Residue replacements in a minibinder against a GntR family regulator

An arginine at the end of a target helix lay where both helices of the starting binder and its acidic loop met the target. That target was a GntR family transcriptional regulator from Bacteroidales, possibly one domain of it, and the binder was a 77-residue miniprotein. All structures and effects on binding were computed, and none was measured.

Target sequence: MQFDTNKAIYLQIADHIMDRIMDGTFSADQRVPSVRELAAEMEVNPNTTVRSYEWLEQRGIIFNRRGCGYFVAANGHEIVSGMRRAEFYADELPRFFERIRALGWTTMELASEYENFLKQ

Starting binder sequence: RRRRRRAEQVRAILALFLRLIDRAWRRGDFRALRAISVHYVAFAYAGDDDDFDDDDFDFDDDKVDRARRVLDRFARQ

Folding the sequences together gives this model.
Amino acid sequence: MQFDTNKAIYLQIADHIMDRIMDGTFSADQRVPSVRELAAEMEVNPNTTVRSYEWLEQRGIIFNRRGCGYFVAANGHEIVSGMRRAEFYADELPRFFERIRALGWTTMELASEYENFLKQ
Amino acid sequence: RRRRRRAEQVRAILALFLRLIDRAWRRGDFRALRAISVHYVAFAYAGDDDDFDDDDFDFDDDKVDRARRVLDRFARQ
């Protein structure tokens, strides 16, 4: 429902759908909300939701069944998972390692801090 | 239809990128991992530019051709 001003709204709606695929709310071959239902839920213009679904469909994450709506593709979770990993590998992870190296952390210290994080 | 053929090409390209990313990860090749991932993200988000025309197709011939050249280059490594 809340939107970041640094990213197109239709991409943030697409991200919302992808997040629900990743967390198991929407499973393979499951129907996702209609354009109208999602637009009402997200409080956006339906045309914006149409653009989001077109974006997802072009990448094979969802597909349309005529008269039935949109559904998660059989390999939709795999595609979204790969996309999320690639986004992380492309920028966030290298920047994190550069900062860790600049701080002088050893690999043991890094592992220890991550283990402490997992206990929370 | 041309859009359907292109959609199949796009999905194949996306799958090839992901396979190369996985291979780079298994090899511990951090430079390749980052480089391939940057190209994948650029291709996967090709429809986010501000010249979007609502003819609903994000992937033109130039983008597909560039992606294939990138894939060929990394497949040889």

The arginine was target Arg59. Further along the site, the binder's second helix ran against the target helix bearing Met83, Ala86, Tyr89 and Ala90. Each candidate was made from the current lead, initially the starting design, and compared with it. Replacements are given by binder position.

Candidate 1. The call for Y45E with F59W was that predicted binding stayed flat. Tyr45, in the binder's second helix, had packed against target Trp55, Met83 and Glu87 and hydrogen-bonded to Glu87, whereas glutamate made no lasting contact. In the loop, Phe59 had rested on target Arg59, and tryptophan met Gln58 instead. The binder shifted, gaining hydrogen bonds to target Gln58 and Trp55 and packing on Met83, while its Ile21 left Tyr89 and its Phe30 left Pro94 and Phe97. These gains and losses may have cancelled, and the lead was unchanged.

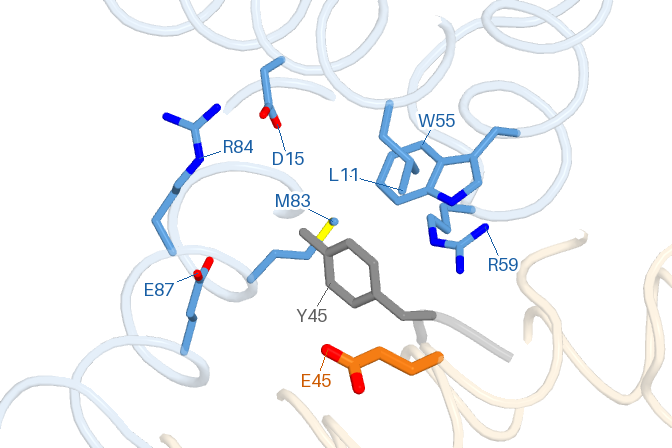
Y45E near target Trp55, Met83 and Glu87, with the old side chain in gray, the new one in orange and target residues in blue. Dashes in these pictures mark polar contacts in a single prediction; the text goes by what most predictions agree on, which may be fewer bonds.

Candidate 2. The variant with Y45I and G47H was predicted to associate far less readily than the current lead. It had no reliable placement on the target. Isoleucine removed the ring and hydroxyl of Tyr45, while histidine added bulk at a loop glycine that had no regular target contact. Either could have been responsible, and neither was kept.

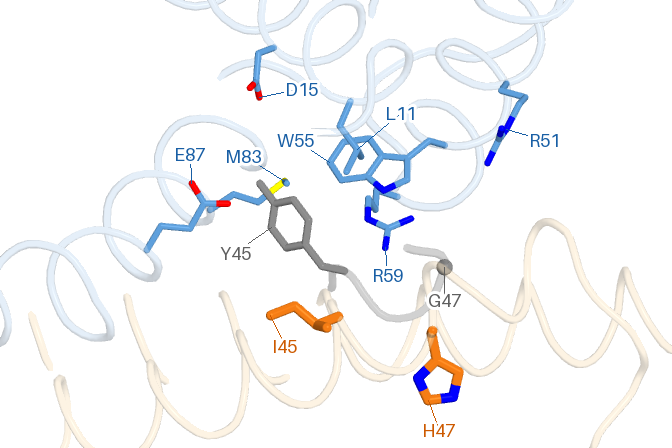
Y45I and G47H with target Arg51, Trp55, Met83 and Glu87.

Candidate 3. Relative to the current lead, S37R made the predicted interaction much weaker. Ser37, in the second helix, had fitted against target Ala86, Tyr89 and Ala90, and with arginine no dependable complex emerged. The helices probably lay too close here to admit a long, charged side chain. Serine stayed.

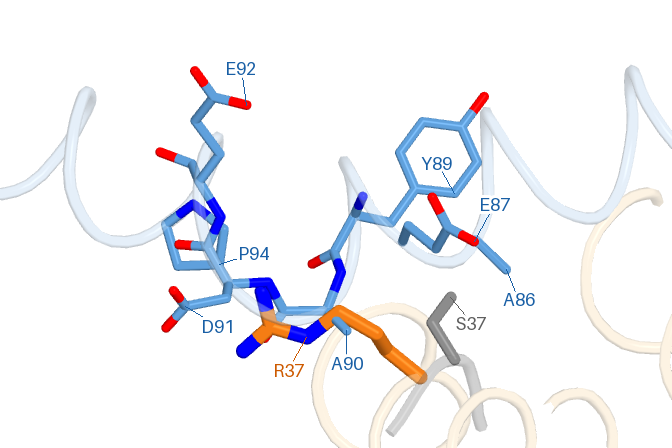
S37R laid onto the earlier design's pose, beside target Ala86, Tyr89 and Ala90.

Candidate 4. R11Q and L14I were tested together, and predicted affinity improved. Both lay in the first helix. Arg11 had only grazed target Gly60, whereas the shorter, neutral glutamine packed against Arg59 and Gly60. Isoleucine preserved the contact of Leu14 with target Arg59. A closer fit at the end of this target helix may have helped, although neither replacement could be credited alone. The pair became the current lead.

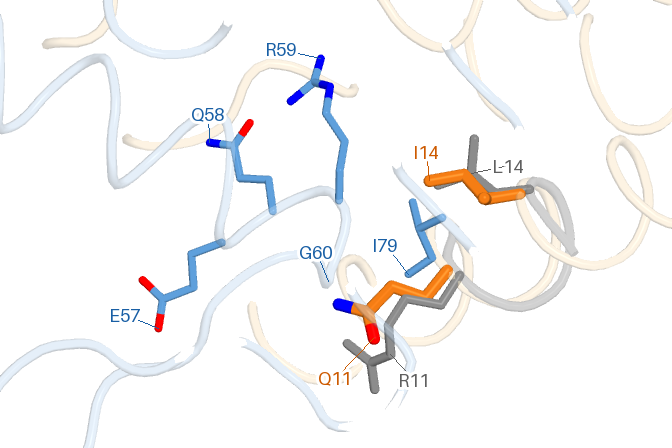
R11Q and L14I beside target Gln58, Arg59 and Gly60.

Candidate 5. For G47A, the call was no change in predicted binding. The loop glycine had only brushed target Tyr10, while the alanine packed on it and formed a backbone hydrogen bond with it. There was evidently room for a methyl group, but the added contacts brought no net benefit, and it was not adopted.

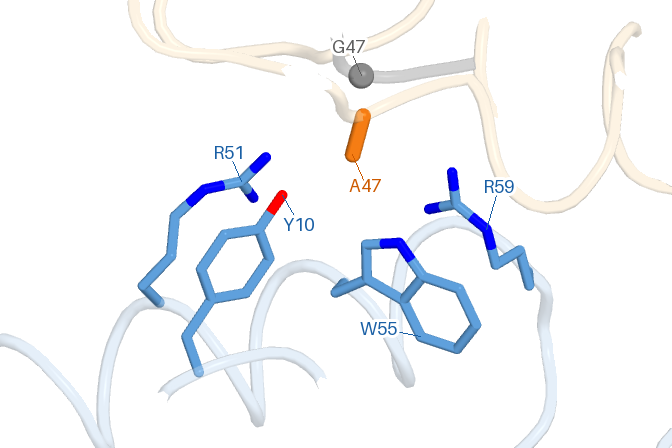
G47A with target Tyr10, Arg51 and Trp55.

Candidate 6. With Y45L and F59M, the binder was expected to associate much less readily than the current lead. Leucine still packed on target Trp55, Met83 and Glu87, but lost the tyrosine's contact with Leu11 and its hydrogen bond to Glu87. Methionine did not hold target Arg59 as Phe59 had, and binder Asp58 lost its salt bridge to Arg59 and its packing on Gln58. New contacts from the first helix to target Glu54 and Gln58 did not compensate. A looser loop may have contributed, but the replacements could not be separated, and both were dropped.

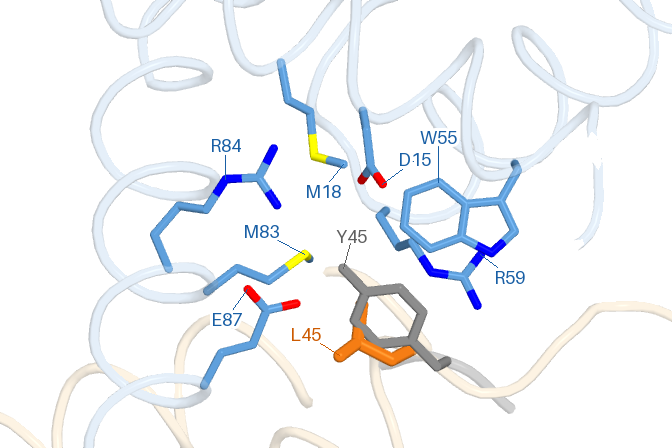
Y45L among target Trp55, Met83 and Glu87.

Candidate 7. Compared with the current lead, L33M with A46L weakened the modelled interaction greatly. In the second helix, methionine packed on target Tyr89 as Leu33 had. At the start of the loop, leucine scarcely reached target Arg59, much like the alanine before it. The contacts did not explain the loss, and the pair was discarded.

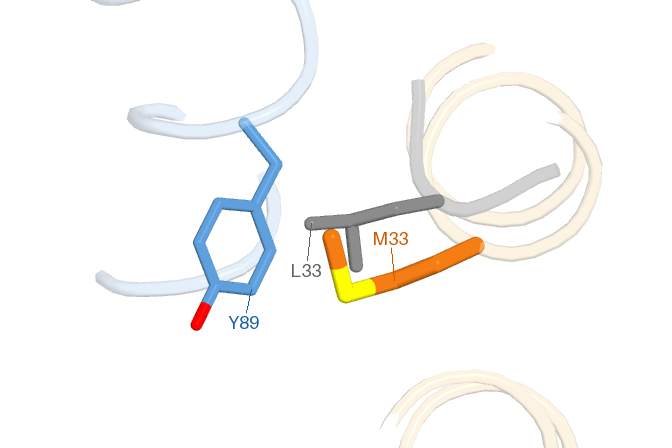
L33M beside target Tyr89.

Candidate 8. L33M was next combined with Y40E, and predicted affinity worsened sharply. No credible pose was obtained. In the lead's second helix, Leu33 had packed on target Tyr89, and Tyr40 had covered Met83 and Ala86. A carboxylate would be a poor partner for that nonpolar surface, but L33M had also been present in the preceding loss, so the cause remained open. Neither was retained.

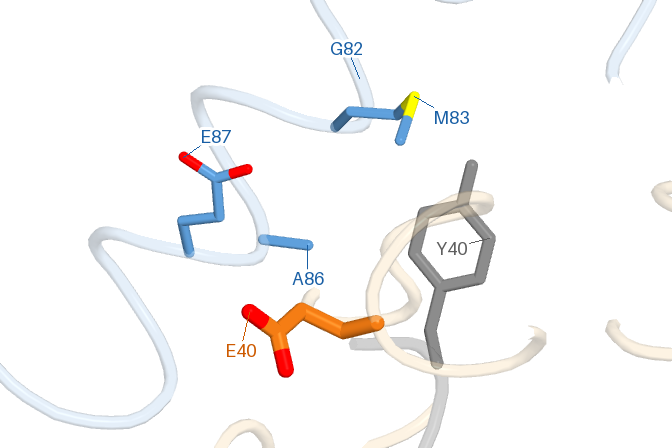
Y40E laid onto the earlier design's pose, near target Met83, Ala86 and Glu87.

Candidate 9. The call on I21M with A46V was that computed binding held level. Ile21, in the first helix, had packed on target Tyr89, and the longer methionine reached Arg85 and Ala86 as well. Valine in the loop remained at the fringe of target Arg59. The wider nonpolar contact gave the pair no evident advantage, so the lead stood.

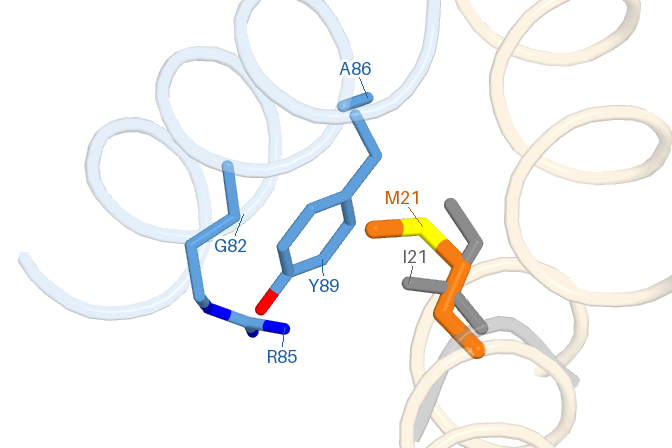
I21M with target Arg85, Ala86 and Tyr89.

Candidate 10. The Y40R variant was predicted to associate far less readily than the current lead. Without the Tyr40 ring against target Met83 and Ala86, the binder found no well-defined position. This single replacement isolated the effect and, in keeping with the Y40E candidate, suggested that the patch favored a broad, uncharged side chain. Tyrosine was kept.

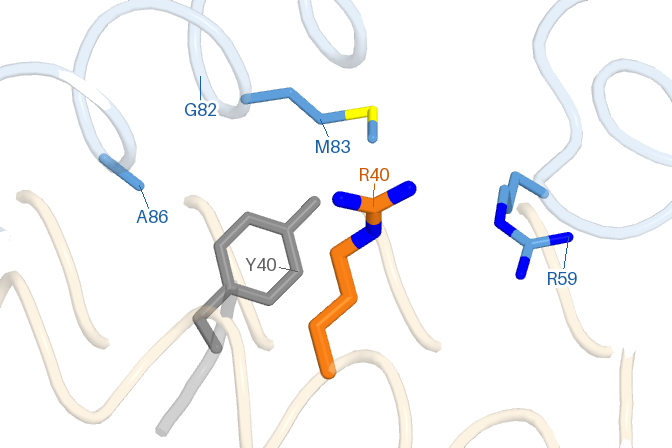
Y40R laid onto the earlier design's pose, near target Arg59, Met83 and Ala86.

Candidate 11. Relative to the current lead, R34Q made the predicted interaction stronger. Arg34, in the second helix, had packed on target Ala90 and Pro94 and hydrogen-bonded to the Ala90 backbone. Glutamine kept only the packing on Pro94, so the contacts did not account for the gain. A shorter, neutral side chain may have been easier to accommodate beside this nonpolar patch. R34Q joined R11Q and L14I in the current lead.

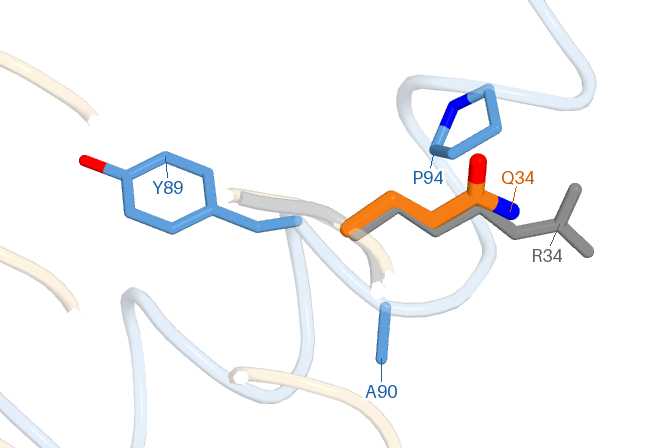
R34Q with target Tyr89, Ala90 and Pro94.

Candidate 12. L18H was paired with S37V, and predicted affinity fell steeply. The complex could not be modelled with confidence. Leu18, in the first helix, had lain over target Gly82, and Ser37 against Ala86, Tyr89 and Ala90. Branched valine might have crowded the space that also failed to accept arginine, or polar histidine might have suited the glycine surface poorly. Both were set aside.

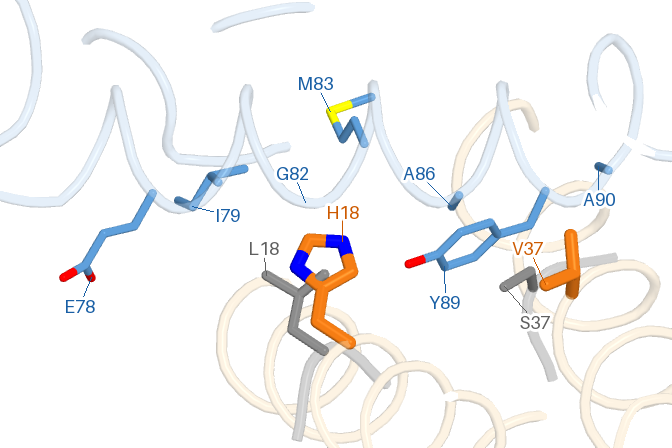
L18H and S37V with target Gly82, Ala86, Tyr89 and Ala90.

Candidate 13. For L18M with D48M, the call was that predicted binding remained flat. Methionine at binder position 18 packed on target Glu78 and Ile79 in place of Gly82. In the loop, Asp48 had skimmed target Tyr10 and Leu11, whereas methionine packed on Lys7 and Leu11. Binder Gln11 also gained a hydrogen bond to the target Gln58 backbone and packing on Arg59, a contact that came and went between models. The flexible side chains appeared to find alternative surfaces without net gain, and were not carried forward.

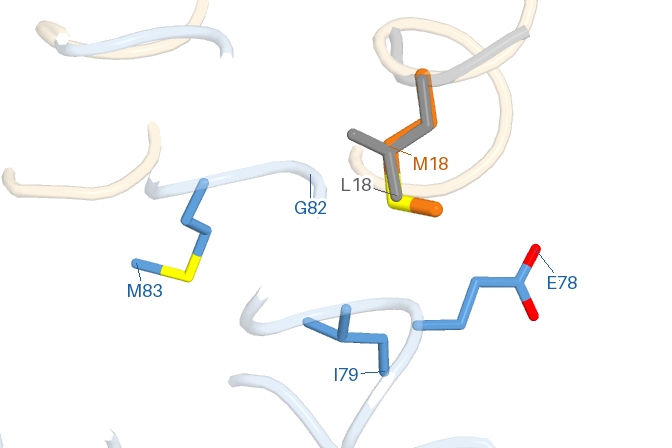
L18M near target Glu78, Ile79 and Gly82.

Candidate 14. The variant with A44I and D58E was expected to associate as readily as the current lead. In the second helix, isoleucine kept the backbone hydrogen bond of Ala44 to target Arg59 and added packing on Trp55, Arg59 and Met83. In the loop, glutamate kept the salt bridge to target Arg59 but lost the aspartate's links to Arg51 and Gln58. Binder Gln11 gained packing on Arg59, while Tyr45 lost its packing on Glu87. Added nonpolar contact may have offset the lost polar ones, and the lead was unchanged.

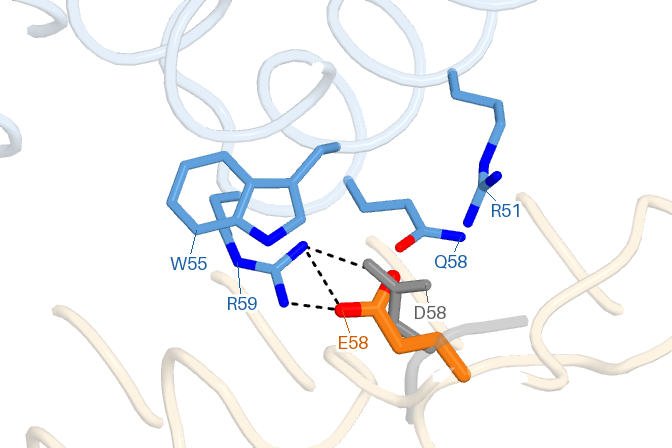
D58E with target Arg51, Gln58 and Arg59.

Candidate 15. Against the current lead, D56S left the modelled interaction neither stronger nor weaker. Asp56, in the loop, had sat near the like charge of target Glu54 and made a backbone hydrogen bond with Gln58. Serine removed the repulsion but only grazed Gln58, while binder Gln11 packed on target Arg59. The relief and the lost bond possibly balanced, and aspartate remained.

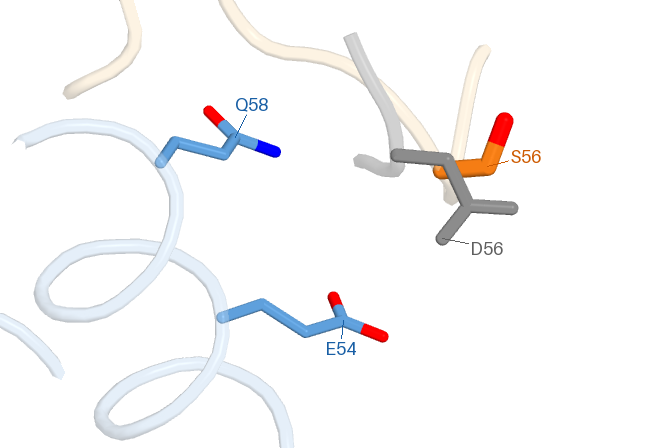
D56S beside target Glu54 and Gln58.

Candidate 16. Q11R and F59Y were introduced together, and predicted affinity was maintained. The restored arginine packed on target Gly60 as glutamine had. In the loop, tyrosine kept the phenylalanine's packing on target Arg59 and added a hydrogen bond to it. Either glutamine had contributed little to the earlier gain or the new bond masked its removal. The pair was not adopted.

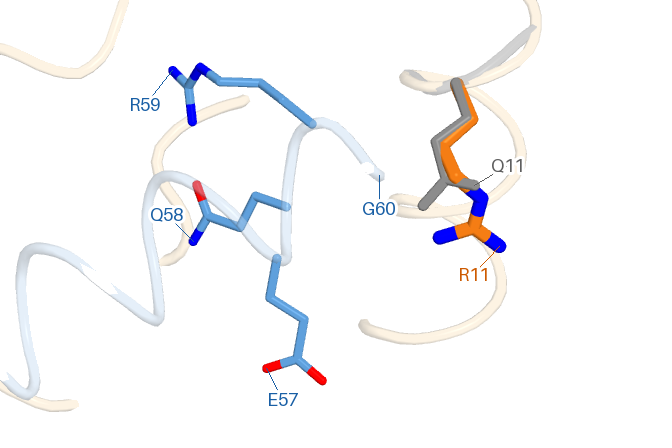
Q11R with target Gln58, Arg59 and Gly60.

Candidate 17. The call for V38T was that computed binding stayed level. Val38, in the second helix, had packed on target Ala90, and the similarly shaped but more polar threonine made only marginal contact. That packing therefore seemed to contribute little. Valine was left in place.

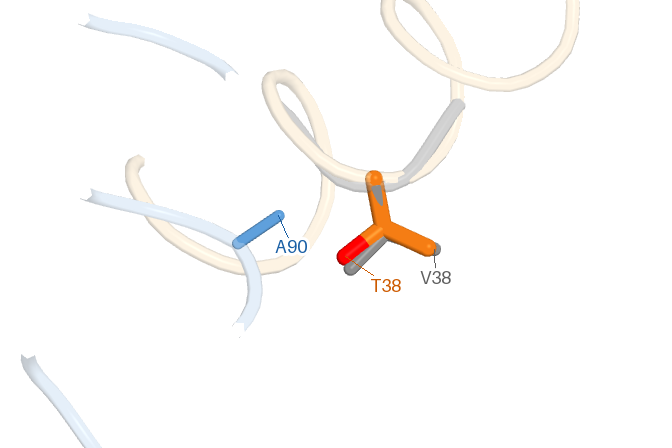
V38T beside target Ala90.

Candidate 18. The F57Y variant was predicted to associate about as readily as the current lead. Both rings stayed at the margin of target Gln58, although binder Asp48 gained a backbone hydrogen bond with target Tyr10. The added hydroxyl apparently had little to engage from this loop position, and the lead stood.

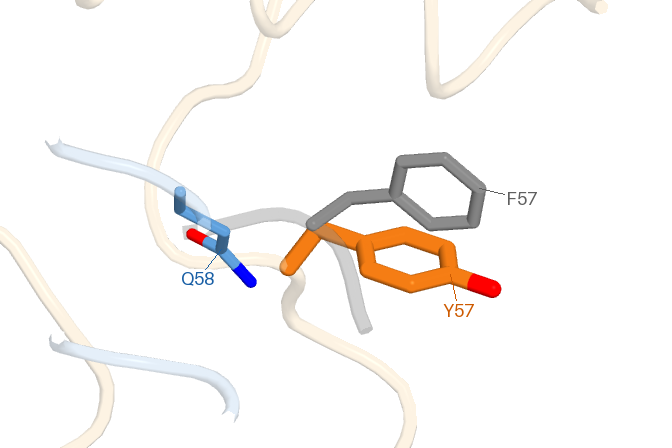
F57Y near target Gln58.

Candidate 19. Relative to the current lead, V10H made the predicted interaction weaker. Val10, in the first helix, had hardly reached target Gln58, whereas histidine packed on it. Binder Asp58 lost its packing and backbone hydrogen bond with Gln58 and its salt bridge to Arg51. Binder Gln11 gained packing on target Arg59, but binder Lys63 came close to that same positive charge. The larger ring may have displaced the loop, and it was not kept.

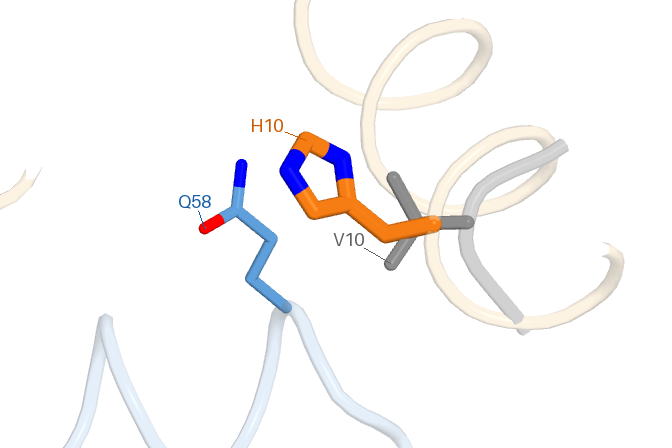
V10H beside target Gln58.

The best design was candidate 11, carrying R11Q, L14I and R34Q. It was predicted to bind better than the starting design, and its interface was modelled with confidence.

Final binder sequence: RRRRRRAEQVQAIIALFLRLIDRAWRRGDFRALQAISVHYVAFAYAGDDDDFDDDDFDFDDDKVDRARRVLDRFARQ

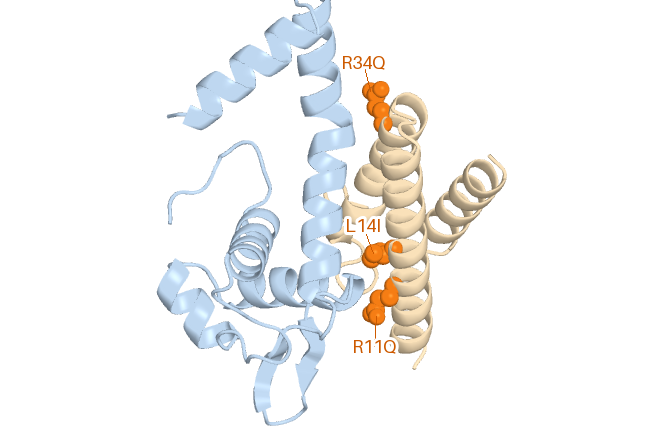
The whole final complex, with the target in pale blue, the binder in pale orange and the side chains that differ from the start as orange spheres.

Along the target helix from Gly82 to Phe97, the predictions favored a close, largely uncharged binder face. The clearest preferences were a small residue at binder position 37, against target Ala86, Tyr89 and Ala90, and a broad uncharged one such as tyrosine at 40, over Met83 and Ala86. At 34, glutamine was favored over arginine beside target Pro94. Binder Ile21, Trp25 and Leu33 surrounded target Tyr89, and Phe30 covered Leu93, Pro94 and Phe97, although none of these was tested alone. Binder Tyr45 bridged target Leu11, Trp55, Met83 and Glu87. Both candidates with an aliphatic residue there fared much worse and the one with glutamate held level in a shifted pose, but each carried a second replacement.

Around target Arg59, the predictions favored binder Gln11 and Ile14 as a pair. They were also consistent with keeping an acid at binder position 58 to pair with the arginine and an aromatic ring at 59. Modest changes at binder positions 38, 47, 56 and 57 were tolerated without gain. The computed results argued for avoiding arginine at 37 or 40, histidine at 10 and, less certainly, methionine at 33, and for not assuming that added contacts would strengthen binding.